Mutating a nanobody against a Tsukamurella VOC family protein

The target was a VOC family protein from Tsukamurella, or possibly one domain of it: MAPPRFRQLVIDAADARRSAEFYRALLGLEYLPGDEPRDGAEDPGFIVLLGTDGRRLLGFQTVPAFARSTWPSMDVPQQLHLDFAARDDAELAEHHRRVLELGGTLVEDRLDDPEDPLRVYADLDGHPFCIFVAEQ

The starting binder was a nanobody: EVQLVESGGGLVQAGGSLRLFCAASGFTDTNSYSAWLRQAPGKRREWVALIKDADEISYADSVKDRFTISRDNAKNTVSLQMNSLKPEDTAIYFCAREDEDDYVLWGQGTQVTVSS

A model of the two together, with the target as the first chain:
Amino acid sequence: MAPPRFRQLVIDAADARRSAEFYRALLGLEYLPGDEPRDGAEDPGFIVLLGTDGRRLLGFQTVPAFARSTWPSMDVPQQLHLDFAARDDAELAEHHRRVLELGGTLVEDRLDDPEDPLRVYADLDGHPFCIFVAEQ
Amino acid sequence: EVQLVESGGGLVQAGGSLRLFCAASGFTDTNSYSAWLRQAPGKRREWVALIKDADEISYADSVKDRFTISRDNAKNTVSLQMNSLKPEDTAIYFCAREDEDDYVLWGQGTQVTVSS
């Protein structure tokens, strides 16, 4: 019996379009055809981005009234988060600027941690994610 | 080897009809995503008809009530019936479908030209 296939990770958002555009621009991804924004058209409640290999990667589901994470406080803890890798310090700096330009926020800067240097951001809905240099 | 091949394009006068076909080889997932898209000269590629999971069918407003997408699982084809064609429907029409591993595959396109 074959195991279930991984299909996509689904991220809750107050507005799936807005969240999908943030990650599309940050990660350089494409929409599933039919999920692109269209002038004058109402957005669907579920939107999919494809990975660079053409497979489903991220889904975004509109949930109008979910509670934002308060991480690093545990009042509303994160349940899952994404990790993104940069090839070197120059890329890491570029990603930092790009996250802020797209409306993300820096939550914690741990670049001076010799054991685990990274930065933690929040996306437009407050979901934490990390960016760090990872060796190839 | 997985392939999508579109056919059925051609030249037709306004008010006429065409039926496009998208044949798949190398995969047989019959409940997957299927779409028809088009690209007119100088324009972005746009979707016109979709079949999503659970057989949800959607149409772009510009083709609603004129175009019909359908699936023939026995022949592993998706088709697009296009009626009441207008010159603004002139475009290259592409088929997109998910394979068994959720990769989105594209055909090479078939030209539809609607003369006034």

The site consisted mostly of target loops, with arginines R5, R7, R55 and R56 alongside a nonpolar patch formed by L32, P33 and the strand residue L50. Residues are numbered sequentially along each chain, not by an antibody scheme. All structures and effects on binding described here were computed rather than measured.

The first mutant carried Y103→W in the binder's CDR3 loop, where the tyrosine lay against target D53 and R55. In the prediction, this seemed to hurt binding badly. No reliable bound arrangement emerged, so contacts could not explain the loss, and the starting sequence remained the working design.

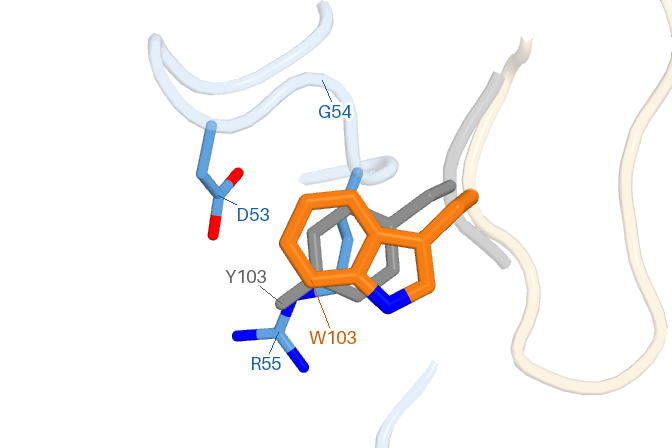
Y103→W beside target D53, G54 and R55, with the old side chain gray, the new one orange and target residues blue. Only one of the repeated predictions is pictured each time, with dashes for its possible hydrogen bonds; the text counts only contacts that most of the models share.

Y33→K replaced a CDR1 tyrosine that rested on target L32 and P33 and hydrogen-bonded to the P33 backbone. Compared with the working design, it produced roughly equivalent predicted binding. The lysine sat near the like-charged target R56, binder L37, L50 and D53 lost contacts, and binder W47 gained one with target E36. These shifts did not explain why it cost so little. Tyrosine was kept.

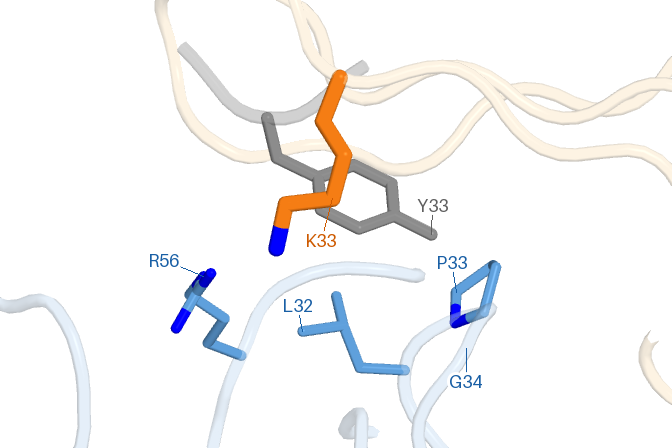
Y33→K with target L32, P33, G34 and R56.

E98→G and E100→Y came together in CDR3. E98 formed salt bridges with target R7 and R56 and leaned on R56, while E100 made a backbone hydrogen bond to target R5. Following these mutations, predicted binding was sharply reduced. The mutant could not be placed with confidence, and this pair alone could not show which change was responsible.

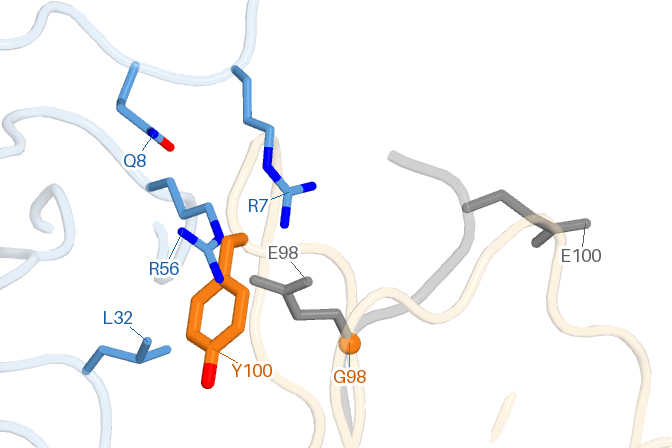
E98→G and E100→Y laid onto the working design's pose, with target R7, Q8, L32 and R56.

E98→Y exchanged the glutamate bridging target R7 and R56 for an aromatic residue. With this mutation, affinity was expected to fall steeply. No trustworthy complex was found, plausibly because a neutral ring cannot replace a carboxylate paired with two arginines.

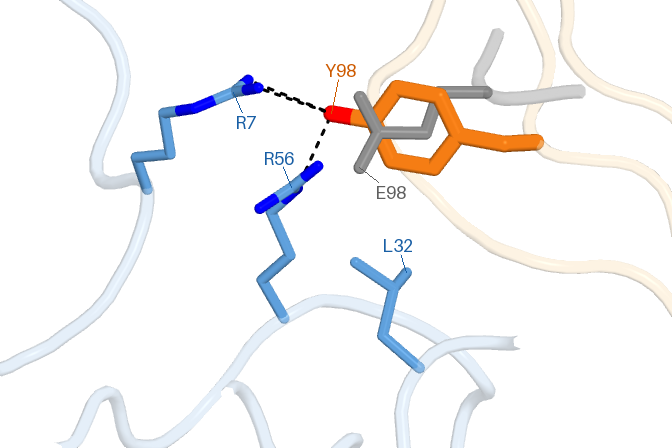
E98→Y with target R7, L32 and R56.

E98→G, now alone, removed that same salt-bridging side chain. This mutant showed far poorer predicted binding, again without a dependable pose. The glycine was therefore enough to account for the earlier double mutant's result. Since both small and large replacements fared badly, lost charge was a likelier cause than size, and E98 stayed.

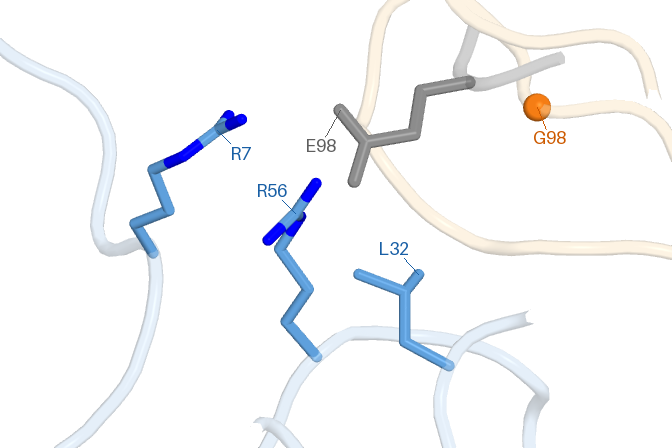
E98→G with target R7, L32 and R56.

V104→I enlarged a CDR3 valine that touched target P33 and L50 and shared a backbone hydrogen bond with target G54. The mutation seemed to help binding in the model. Isoleucine kept the bond and lay against target L32 and L50, suggesting that its extra carbon suited the nonpolar patch. This mutant became the working design.

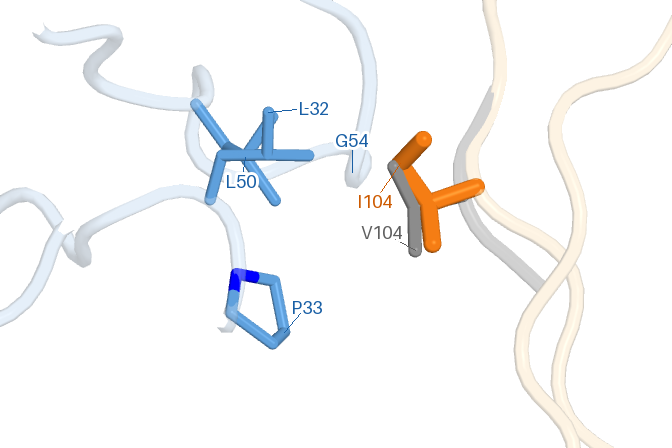
V104→I with target L32, P33, L50 and G54.

E98→W and D102→E altered two CDR3 acids. E98 paired with target R7 and R56, while D102 paired with target R5 and R7 and met R56 through packing and a backbone hydrogen bond. Relative to the working design, the mutations gave much looser predicted binding and no confident placement. Losing the charge at 98 may have sufficed, so the effect of D102→E remained unknown.

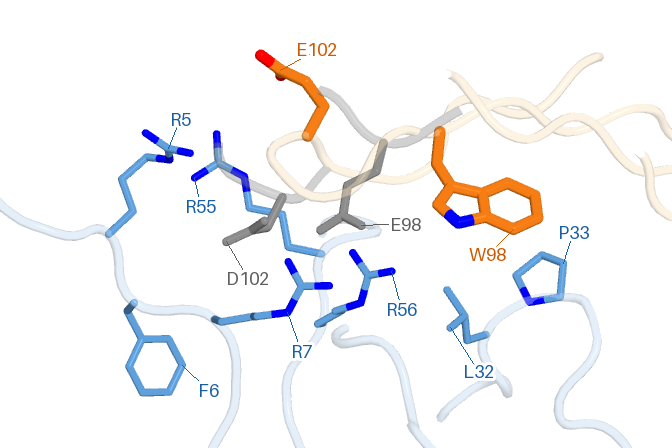
E98→W and D102→E with target R5, R7, R56 and their neighbours.

L50→F, in the binder's CDR2, was combined with E100→N. The leucine only grazed target P33 and G34, and E100 made its backbone hydrogen bond to target R5. After these changes, modelled binding was greatly reduced. There was no reliable structure to explain why or to assign blame, and neither mutation was kept.

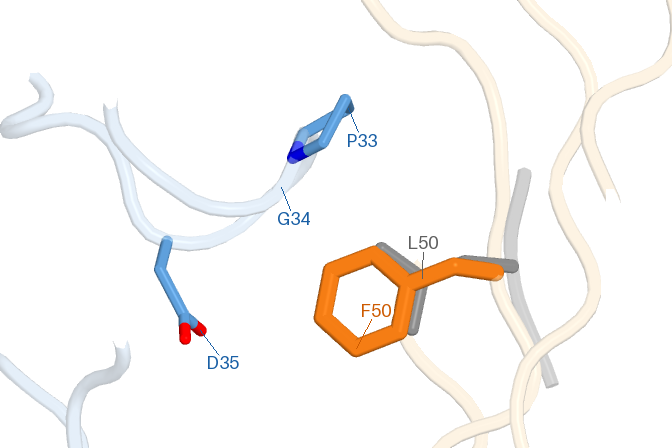
Binder L50→F with target P33, G34 and D35.

D101→Y and I104→M both fell in CDR3. D101 made a backbone hydrogen bond to target R55, and I104 contacted target L32, L50 and G54. With the pair in place, affinity was expected to increase. Y101 retained the bond to R55, while M104 lay on target P33 and L50 and kept the G54 bond. Binder W47 gained a hydrogen bond to the target G34 backbone, although binder K52, E98 and E100 each gave up an interaction. Flexible methionine may have fitted the patch better, but neither mutation was tested alone. Both entered the working design.

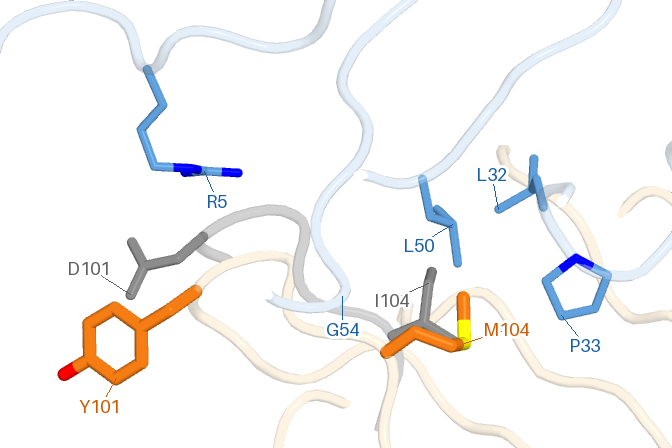
D101→Y and I104→M with target R5, L32, P33, L50 and G54.

E98→Q turned the carboxylate that paired with target R7 and R56 into an amide. The mutant showed much poorer computed binding and had no convincing bound position. Glutamine is nearly the same shape as glutamate, making this the clearest hint that the negative charge itself mattered.

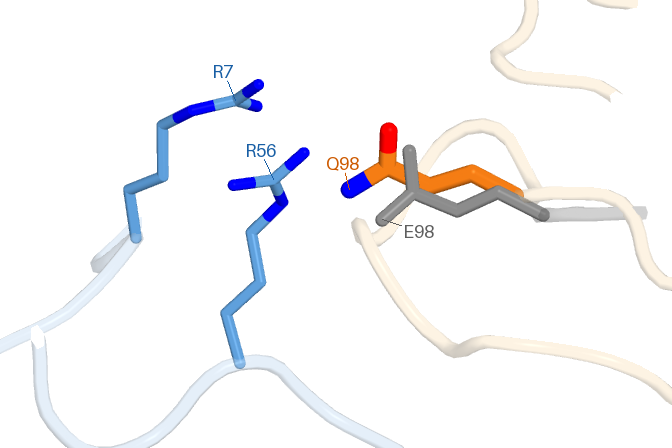
E98→Q with target R7 and R56.

Y103→W was then made in the updated working design, where the tyrosine still rested on target D53 and R55. It again seemed to hurt predicted binding severely. This time the tryptophan was modelled against the same residues, so the contacts left the loss unexplained, though the larger ring may have fitted less well. Y103 stayed.

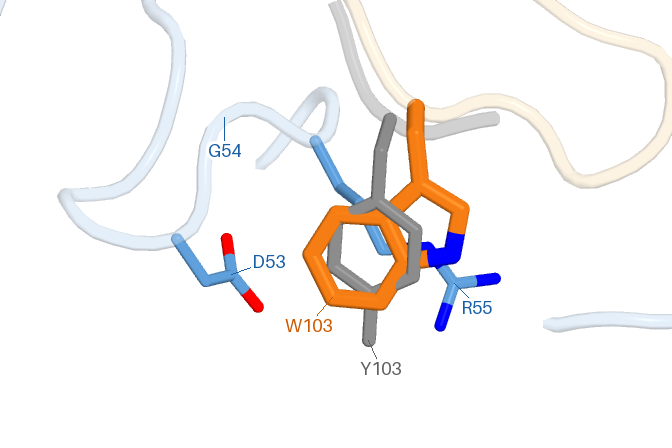
Y103→W with target D53, G54 and R55.

M104→L put a branched side chain where methionine lay on target P33 and L50. Compared with the working design, it produced looser predicted binding. Leucine kept P33 and the G54 backbone bond but lost target L50. Elsewhere, binder K52, E98 and E100 regained interactions, while binder W47 and L50 each lost one with target G34. Valine, isoleucine and methionine had all reached target L50, so shape probably mattered more than size. Methionine was retained.

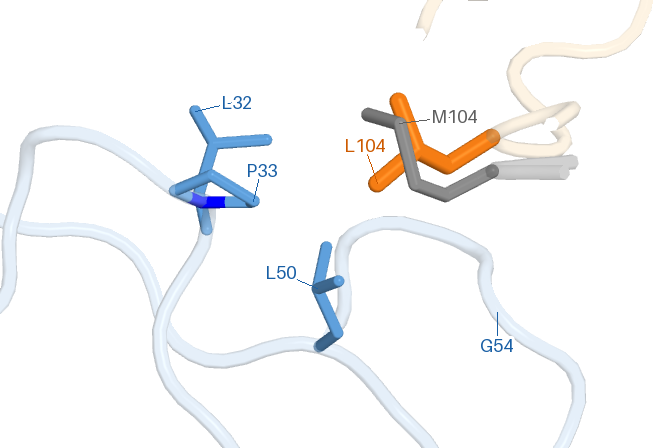
M104→L with target L32, P33, L50 and G54.

E100→F replaced a glutamate that by now only brushed target R5. Following the mutation, predicted binding was essentially unaltered. Phenylalanine made equally little contact, suggesting that this side chain contributed little, and the working design kept E100.

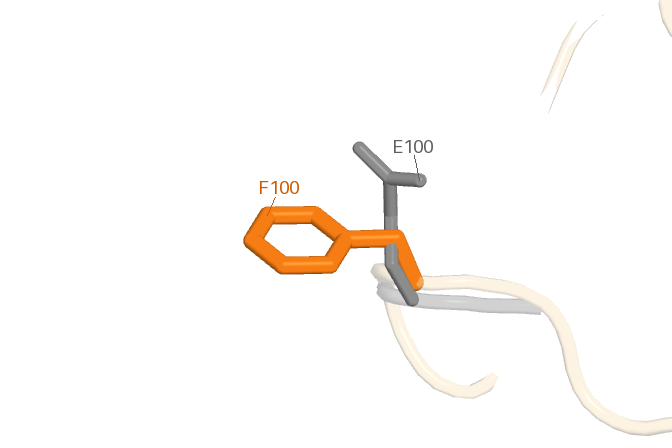
E100→F, with no target residue near enough to be drawn.

D102→F placed an aromatic ring where aspartate formed salt bridges with target R5 and R7. With this change, affinity was expected to rise. Phenylalanine nestled against target R5, F6, R7, R55 and R56 and made a backbone hydrogen bond with R56. Binder E98 regained packing on R56 but lost its bridge to R7, E100 recovered its bond to R5, and W47 lost its bond to target G34. Arginines offer aliphatic stems and flat cationic groups to an aromatic ring, and this broad contact probably outweighed the lost salt bridges. F102 joined the working design.

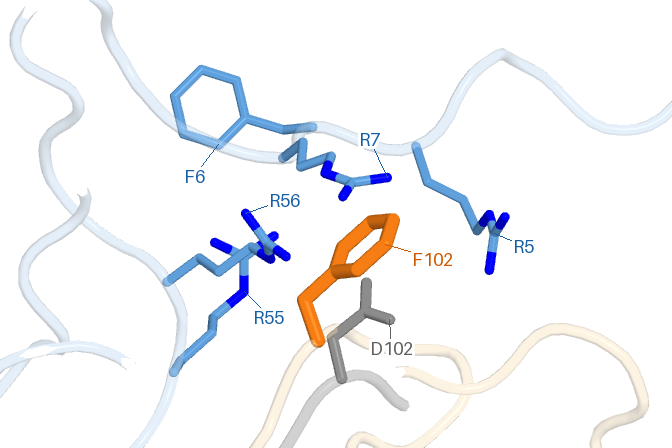
D102→F with target R5, F6, R7, R55 and R56.

L50→W enlarged the binder's CDR2 leucine, which now sat against target G34. The mutant showed poorer predicted binding. Tryptophan scarcely reached target P33 and G34, and binder M104 lost its contact with P33, although binder Y33 gained packing there and binder K52 paired with target D35. The bulky ring may have shifted the binder without adding useful contact, and leucine was kept.

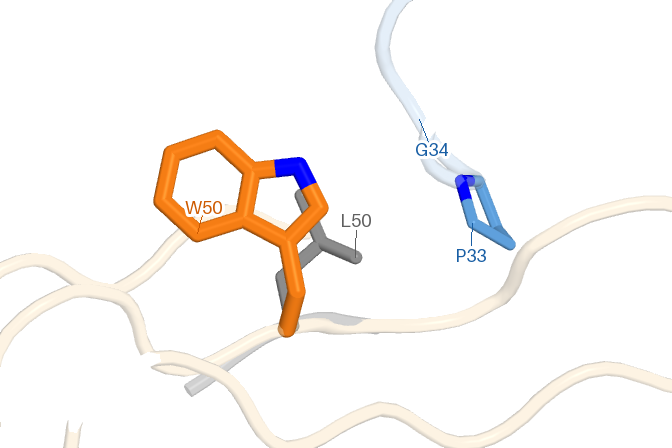
Binder L50→W with target P33 and G34.

F102→V shortened the side chain lying among target R5, F6, R7, R55 and R56. In the prediction, this seemed to hurt binding greatly, and no reliable complex emerged. Valine presumably offered neither the charge of aspartate nor the broad face of phenylalanine, and F102 stayed.

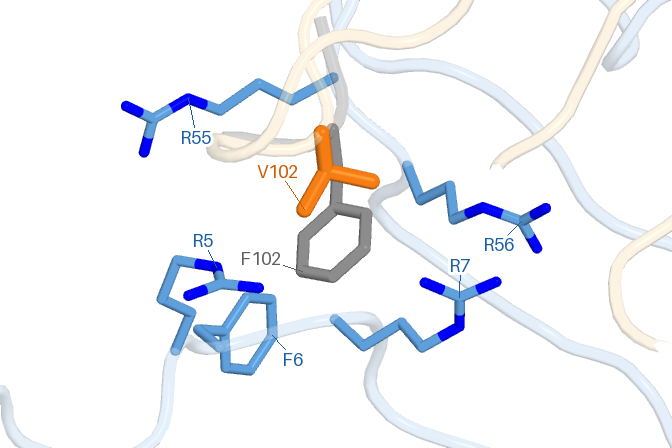
F102→V with target R5, F6, R7, R55 and R56.

The best design overall carried D101→Y, D102→F and V104→M. Its interface was modelled with confidence, and its predicted binding was far better than that of the starting nanobody.

Its sequence was: EVQLVESGGGLVQAGGSLRLFCAASGFTDTNSYSAWLRQAPGKRREWVALIKDADEISYADSVKDRFTISRDNAKNTVSLQMNSLKPEDTAIYFCAREDEYFYMLWGQGTQVTVSS

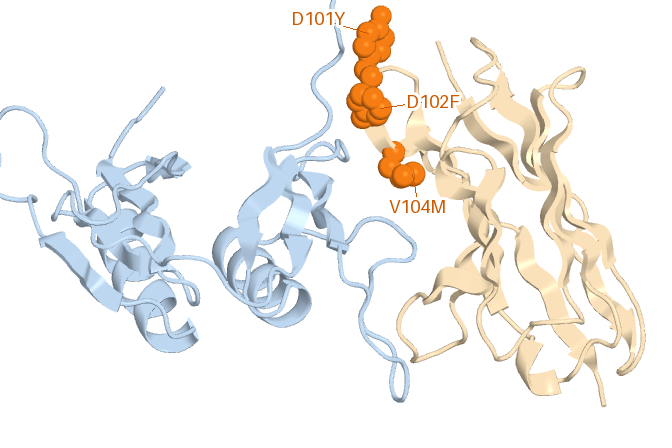
The whole final complex, with the target pale blue, the binder pale orange and the side chains that differ from the start as orange spheres.

The predictions favored an interface carried mainly by the binder's CDR3. The target's arginines were best met by glutamate at binder position 98, paired with R56, together with phenylalanine at 102, so a positive surface did not call for acids everywhere. Tyrosine was preferred at 103. Position 104 favored a nonpolar side chain reaching target L50, with its backbone bonded to target G54, and methionine did best, though its gain was seen only together with Y101. Positions 33 and 100 each tolerated the one substitution tested alone. The predictions argued against removing the charge at 98, and against valine at 102, tryptophan at 103, leucine at 104 and tryptophan at binder position 50.